An acidic protein surface poses a particular chemical problem: its carboxylates are well solvated, and a binder that covers them must replace the water it displaces with suitable partners. The site considered here, on a DUF6993 domain-containing protein from Arthrobacter, combined such groups with exposed backbone and a few nonpolar side chains.

The target sequence was: MPATTETAEPAVQTAEASAVEVAERHVRDQLEKLAASSPRPNESQMLKAMTAAGFAEDDIEVSADITPTGLAVDAIEAAAPVDEQCIIGQVREGEVAMSVLPVLPGGNCFVGNGS

The starting antibody Fv was: VH: QVQLVQSGAEVKKPGSSVKVSCKASGYTFSDYSIHWVRQAPGQGLEWIGYIYPKYGSIEYNQKFKDKATITADESTNTAYMELSSLRSEDTAVYYCARGRRGFGYWGQGTLVTVSS VL: DIQMTQSPSTLSASVGDRVTITCSASSSIYHVHWYQQKPGKAPKLLIYTTSNLQSGVPARFSGSGSGTEFTLTISSLQPDDFATYYCHQNWGTPSTFGQGTKVEVK

The predicted pose of the binder on its target:
């Protein structure tokens, strides 16, 4: 239906684009840029990528390990809250994966970051 | 329990400097930023800058970049803010506050009075 | 710099009233924080990240909003709630506060 061509500039993020969808795109872009040059980034590099995506350091959580399950540290995650959702980005051997999950009780994105 | 305890009130002459301390306890000091906020008499809150020890980050409000120097000593869990070249308009209560998801914990404030 | 403008600057209210304070940001931000301050005391965090109630804060406080418009609501004002309220953005540098809203006895 051609009405879409004149109805919207498909809003830059779409008519349904929420703050969450916009933030997810920004985080993906920055982590893909980071992963291209640093396939196994460290905590500080993840933090810097998240600040480049527009988050304050105070809003960012970084996990050096995915879980305390003893999996090798071949992946690292960073997260920040938007509304009641966590925007989570993972870099694993140069590959970026994104997810959006509800904030945990207390508003954190990763377990163990309360207080 | 998280606590931030600041050094006591100071009375200073114009042109001098002052170093305010903020001793933190009840949490892992390096994991959180410490922000400095001032409140002149009868006025609102004005952000000065922060230090985030884990990442080595220090950021200043441009207004204060030539006035304030923020540091931290991880061995004593203490943040510092030094104000230089004091003028009467620097008279204010200076607060430290712990960051992340807003400023959830504040020091009690340090009154710095600058008068000739 | 992101300017935060609160409305109203002063609000006269009675115990039991529903109080709403608004905060407008000069450009879009993801969230705000809200603080209460009483004379001679440090600010106290009430709401973080727009809508999350800080531990120990009564449930009559709530927050909402997005983009450039945010609100703090006190559903039924209590005597302890007469104070000055500040909104705060820590999204852009410099971090900035609204000018404050004094809630006082009618």

All structures and effects on binding were computed rather than measured. Numbering runs sequentially along each chain; binder residues are marked heavy or light, and all others belong to the target.

The first step combined heavy Y52H with light Y30D and N52G, and was predicted to be a large loss. Heavy Tyr52 had rested against Glu57, and light Tyr30 against Phe55 and Val82. A carboxylate probably suited that nonpolar patch poorly, but no reliable pose emerged to show it.

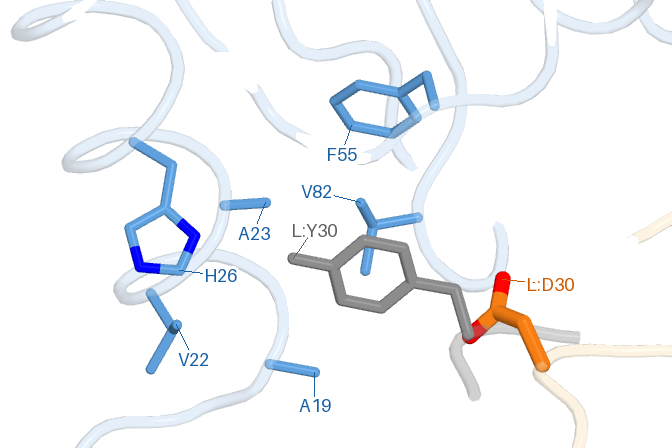
Light Y30D near Phe55 and Val82, with the old side chain gray, the new one orange and target residues blue. Each close-up shows one of several predicted models, with close polar atoms joined by dashes; a bond that most other predictions lack is treated as absent in the text.

With heavy Y27D, Y32S and R100N, the binder was expected to associate far less readily than the current lead. Heavy Tyr32 and heavy Arg100 had hydrogen-bonded to the backbone of Ser115 and Asn113, respectively. Shorter replacements may have fallen out of reach, although the variant could not be placed with confidence.

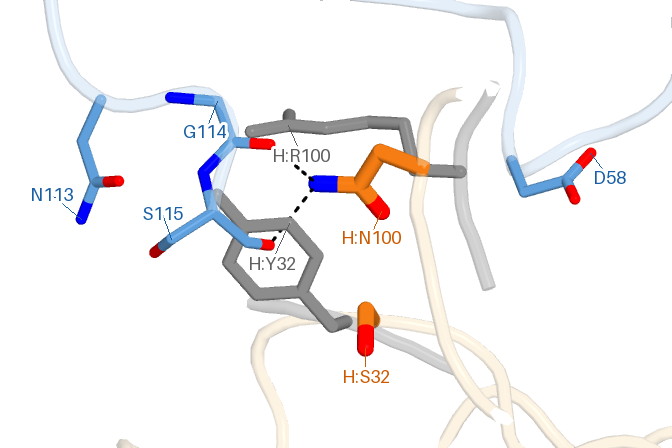
Heavy R100N and Y32S beside Asp58, Asn113 and Ser115.

The variant carrying heavy Y50D, Y55D and G99I performed far worse in prediction than the current lead. The two tyrosines had hydrogen-bonded to Glu57 and Glu43, so aspartates plausibly turned attraction into repulsion. No dependable complex was obtained.

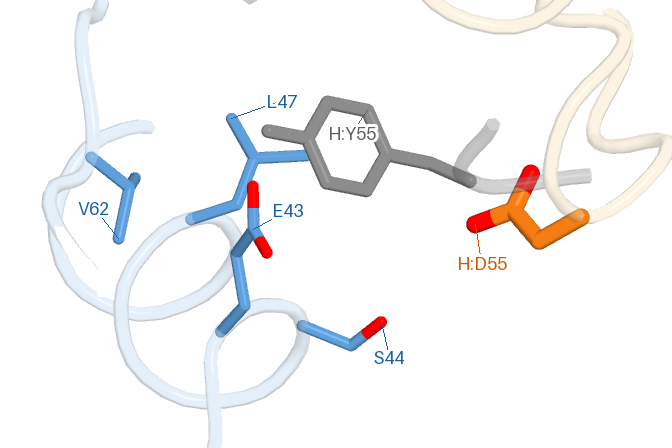
Heavy Y55D, overlaid on the earlier pose, near Glu43, Ser44 and Leu47.

For heavy G99E alone, the computed comparison was again far worse. The glycine had only grazed Asp58. The new pose was uncertain, but glutamate presumably brought both bulk and like charge into a confined space.

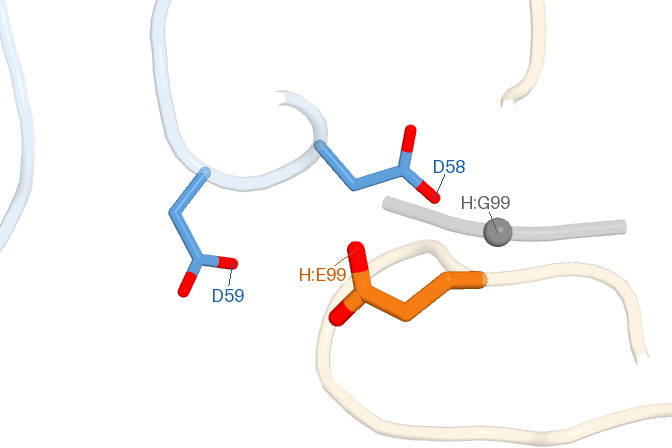
Heavy G99E beside Asp58 and Asp59.

Heavy S33N and R101H with light Y48W amounted to a large predicted loss. Heavy Ser33 had hydrogen-bonded to Asp58 and light Tyr48 to the Gly106 backbone, while heavy Arg101 had engaged Asn108 and formed a salt bridge with Glu61. A short, mostly neutral histidine was unlikely to keep that bridge, though the new contacts remained unresolved.

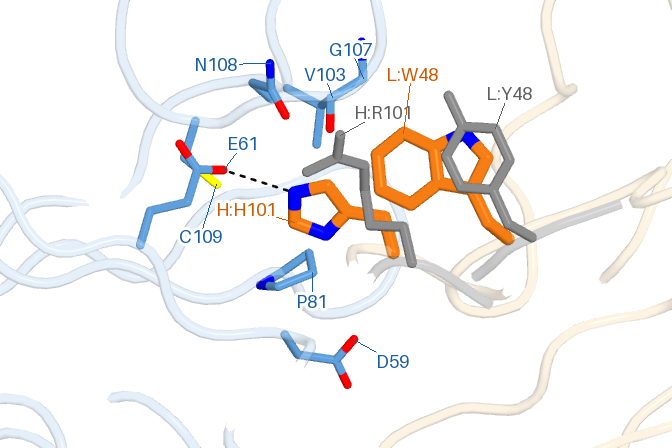
Heavy R101H and light Y48W near Glu61, Gly107 and Asn108.

Heavy Y50F, Y55L and G99W gave a variant predicted to associate less readily than the current lead. The hydroxyls that had bonded to Glu57 and Glu43 were gone, and the binder sat differently, with heavy Phe50 and heavy Leu55 around Ala19 and heavy Trp99 against Asp83 and Glu84. Either lost hydrogen bonds or added bulk could have displaced it.

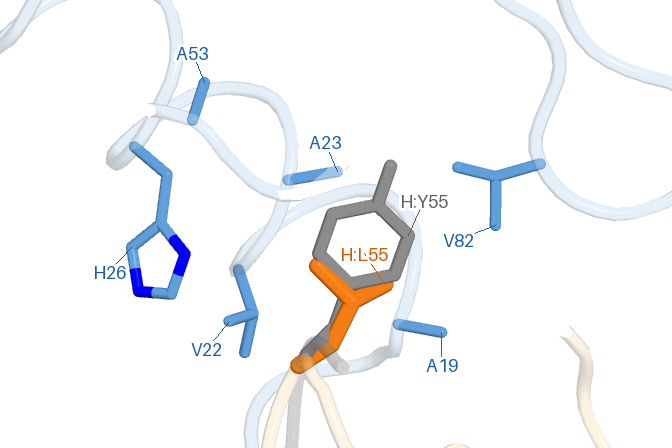
Heavy Y55L near Ala19, Val22 and Ala23, with the old binder overlaid on the new pose.

Light W91Y performed better than the current lead in the model and was carried forward. The tryptophan had covered Gly54 and Phe55, whereas the tyrosine kept only Gly54. Elsewhere, heavy Arg101 gained a salt bridge with Asp59 and a hydrogen bond to the Gly107 backbone, while heavy Tyr32 moved from Ser115 to Gly114. The benefit therefore seemed indirect.

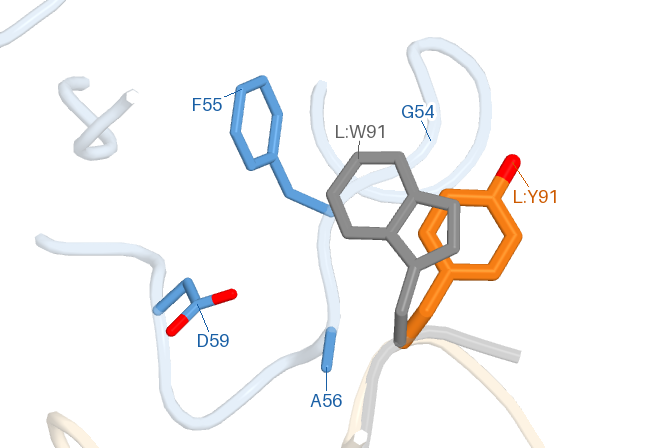
Light W91Y beside Gly54 and Phe55.

Set against this lead, heavy S57D with G99D was computed to be far worse. Heavy Ser57 had hydrogen-bonded to Glu57, and heavy Gly99 had bordered Asp58. Both changes would have put acid beside acid, perhaps explaining why no convincing pose was found.

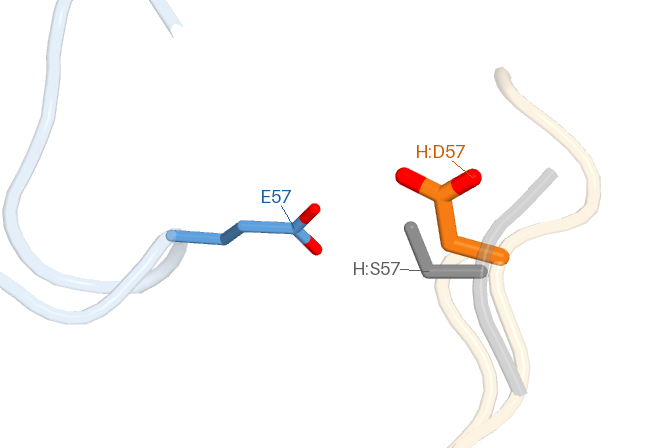
Heavy S57D, overlaid on the earlier pose, beside Glu57.

Heavy D31M with S57V counted as a large predicted loss. Valine could not reproduce the serine's hydrogen bond to Glu57. In a different pose it lay against Ser18, Ala19 and Val22, while heavy Met31 met Phe55, and these new contacts apparently did not compensate.

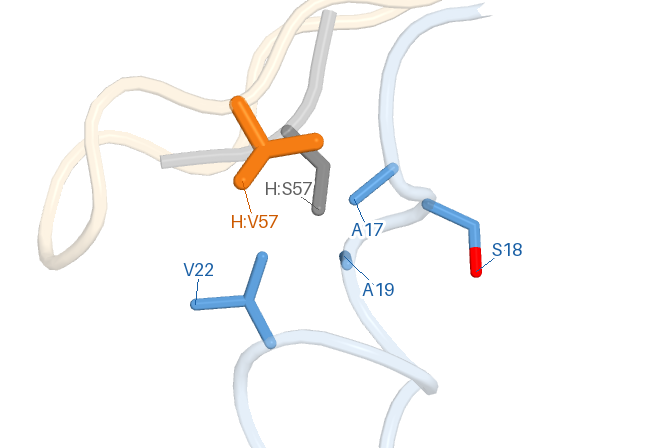
Heavy S57V near Ser18, Ala19 and Val22, with the old binder overlaid on the new pose.

After heavy S30N and G99N, association was expected to be far poorer than for the current lead. Heavy Ser30 had made no steady contact, so suspicion fell on heavy position 99, where even a neutral side chain might crowd Asp58. The structure was too uncertain to confirm this.

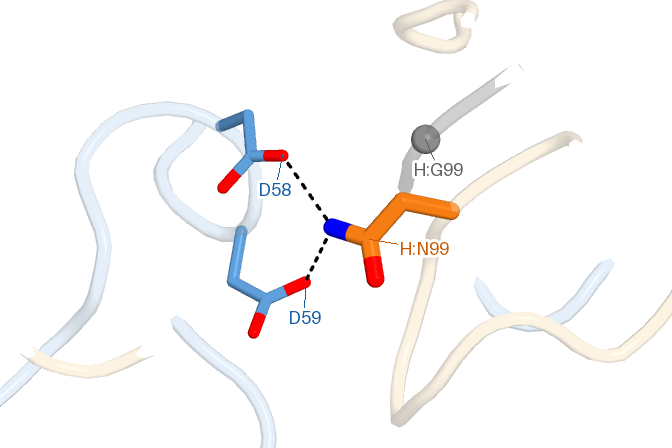
Heavy G99N beside Asp58 and Asp59.

Heavy Y50R with light Y30F and Y91F fared worse in prediction. Heavy Arg50 formed a salt bridge with Glu57, but light Phe30 lacked the tyrosine's hydrogen bonds to His26 and the Ala53 backbone, and light Phe91 only brushed Gly54 and Phe55. Those losses may have outweighed the new charge pair.

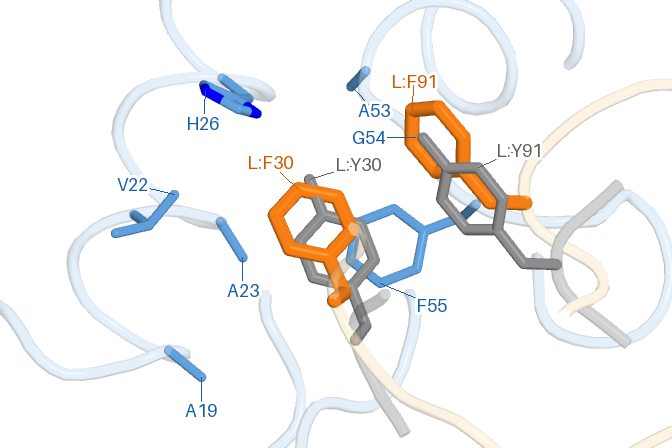
Light Y30F and Y91F near His26, Ala53, Gly54 and Phe55.

Relative to the current lead, light T93D with P94I was computed to be far better, and both were kept. Neither original residue had made steady contact. Light Asp93 now lay against Ala56 and Glu57 and hydrogen-bonded to the Glu57 backbone, despite the nearby like charge. Light His31 gained a bond to the Pro81 backbone, and light Asn90 one to Asp59. Light Ile94 made no lasting contact but may have reshaped the loop, so the credit could not be divided.

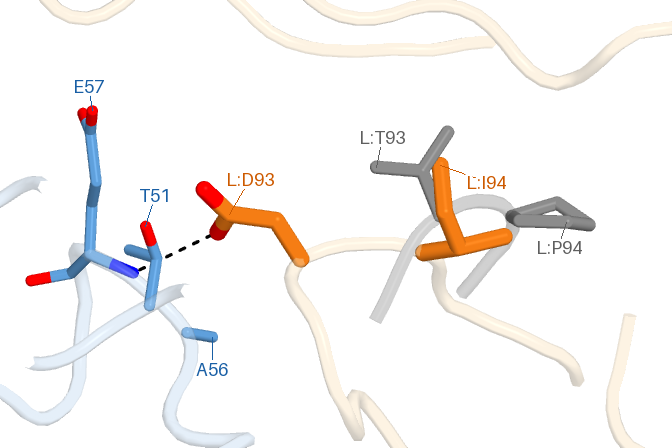
Light T93D and P94I near Ala56 and Glu57, with the old binder overlaid on the new pose.

Light H31F was neutral for predicted binding and was not adopted. Hydrogen bonds to Asp59 and the Pro81 backbone gave way to packing against Phe55 and Asp59, which seemingly offset both their loss and that of neighboring bonds to Asp83.

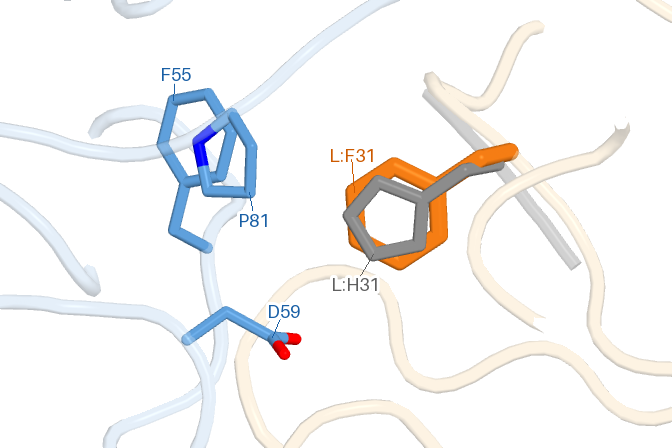
Light H31F among Phe55, Asp59 and Pro81.

With heavy Y50I and light N52D, the binder was predicted to associate less readily. Heavy Ile50 could not hydrogen-bond to Glu57, and light Asp52 exchanged a bond to the Asp83 backbone for a position close to the like-charged Glu84. Either could have been responsible.

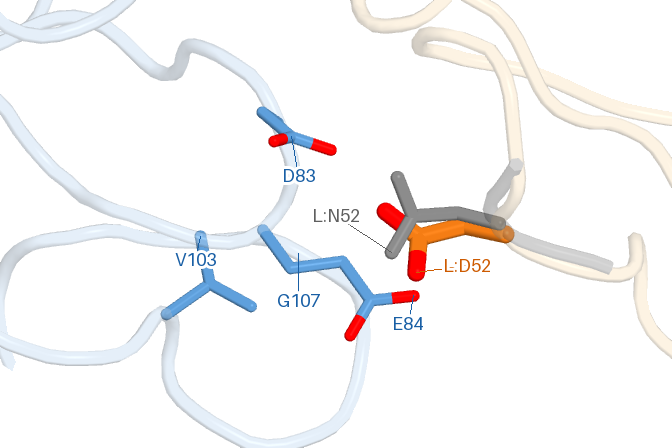
Light N52D beside Asp83 and Glu84.

Light H31N, N52T and Y91W together performed better in the model, and this variant became the current lead. Light Asn31 gave up Asp59 but hydrogen-bonded to the backbone of both Pro81 and Asp83, a role suited to a compact amide. Light Thr52 lost the bond to Asp83, the restored light Trp91 still covered Gly54, and heavy Tyr55 gained contact with Glu57. The amide was a plausible contributor, but this step did not isolate it.

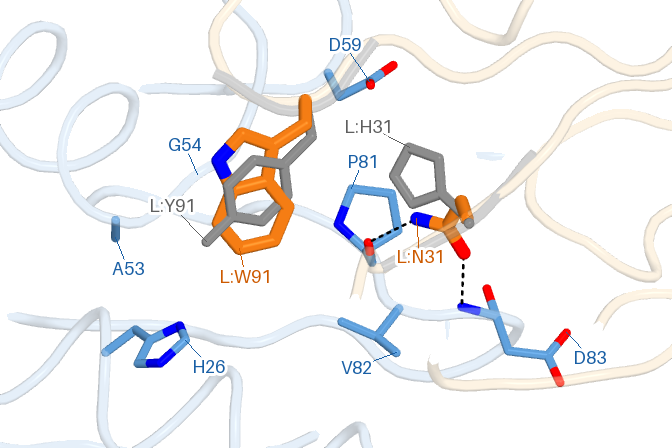
Light H31N and Y91W near Gly54, Pro81 and Asp83.

Compared with that lead, light N31Y was computed to be worse. Tyrosine reached Phe55 and bonded to Asp59, but surrendered the backbone bonds, while light Thr49 and light Thr50 lost their packing around Pro81 and Asp83. The smaller asparagine probably allowed a closer fit along this stretch.

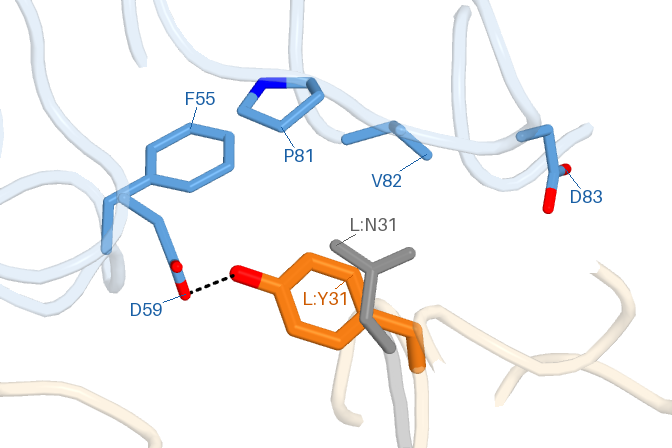
Light N31Y among Phe55, Asp59, Pro81 and Asp83.

Heavy Y50W with light S51N was predicted to be a severe loss. Their respective hydrogen bonds to Glu57 and Asp83 disappeared as the pose shifted, leaving the replacements scarcely in contact with Ala19 and Pro105. Heavy Ser57 also released Glu57, suggesting that the larger residues fitted the original arrangement poorly.

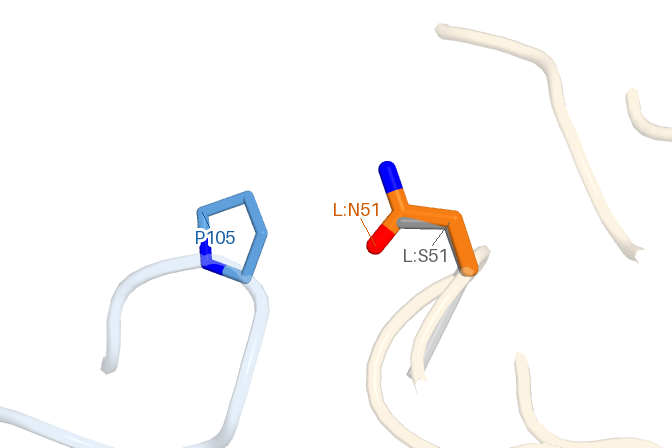
Light S51N near Pro105, with the old binder overlaid on the new pose.

The variant with heavy G99D and light N90R was expected to associate less readily than the current lead. Light Arg90 traded a hydrogen bond to Asp59 for a salt bridge with Asp58, but heavy Asp99 pressed against that same acid, and heavy His35 lost its bond to it. The arginine may have only partly relieved the repulsion.

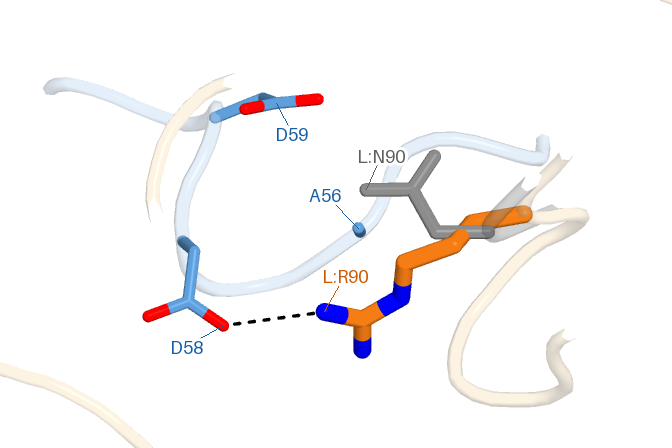
Light N90R beside Ala56, Asp58 and Asp59.

The best design overall thus carried light H31N, N52T, T93D and P94I, with the heavy chain unchanged. Its interface was modelled with confidence, and it was predicted to bind far better than the starting Fv.

Its sequence was: VH: QVQLVQSGAEVKKPGSSVKVSCKASGYTFSDYSIHWVRQAPGQGLEWIGYIYPKYGSIEYNQKFKDKATITADESTNTAYMELSSLRSEDTAVYYCARGRRGFGYWGQGTLVTVSS VL: DIQMTQSPSTLSASVGDRVTITCSASSSIYNVHWYQQKPGKAPKLLIYTTSTLQSGVPARFSGSGSGTEFTLTISSLQPDDFATYYCHQNWGDISTFGQGTKVEVK

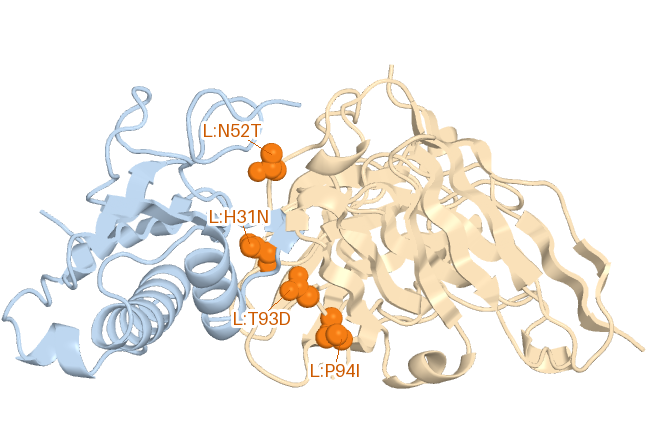
The final complex, with the target pale blue, the binder pale orange and side chains differing from the start as orange spheres.

Taken together, the predictions favored meeting this target's acids with largely neutral hydrogen-bond donors: heavy Ser33 and heavy His35 for Asp58, heavy Tyr50 and heavy Ser57 for Glu57, light Asn90 for Asp59 and light Ser51 for Asp83. Arginines at heavy positions 100 and 101 remained beside Asp58 and Asn108. Aromatic rings suited the Gly54 region, with tyrosine at light position 30 and tyrosine or tryptophan at light position 91. The favored design also reached exposed target backbone through short polar side chains, namely light Asn31 and light Asp93, the latter accompanied by light Ile94. The predictions argued against replacing heavy Gly99 and, on the evidence of combined changes, against removing bonded hydroxyls or placing a carboxylate beside a target acid without a compensating hydrogen bond.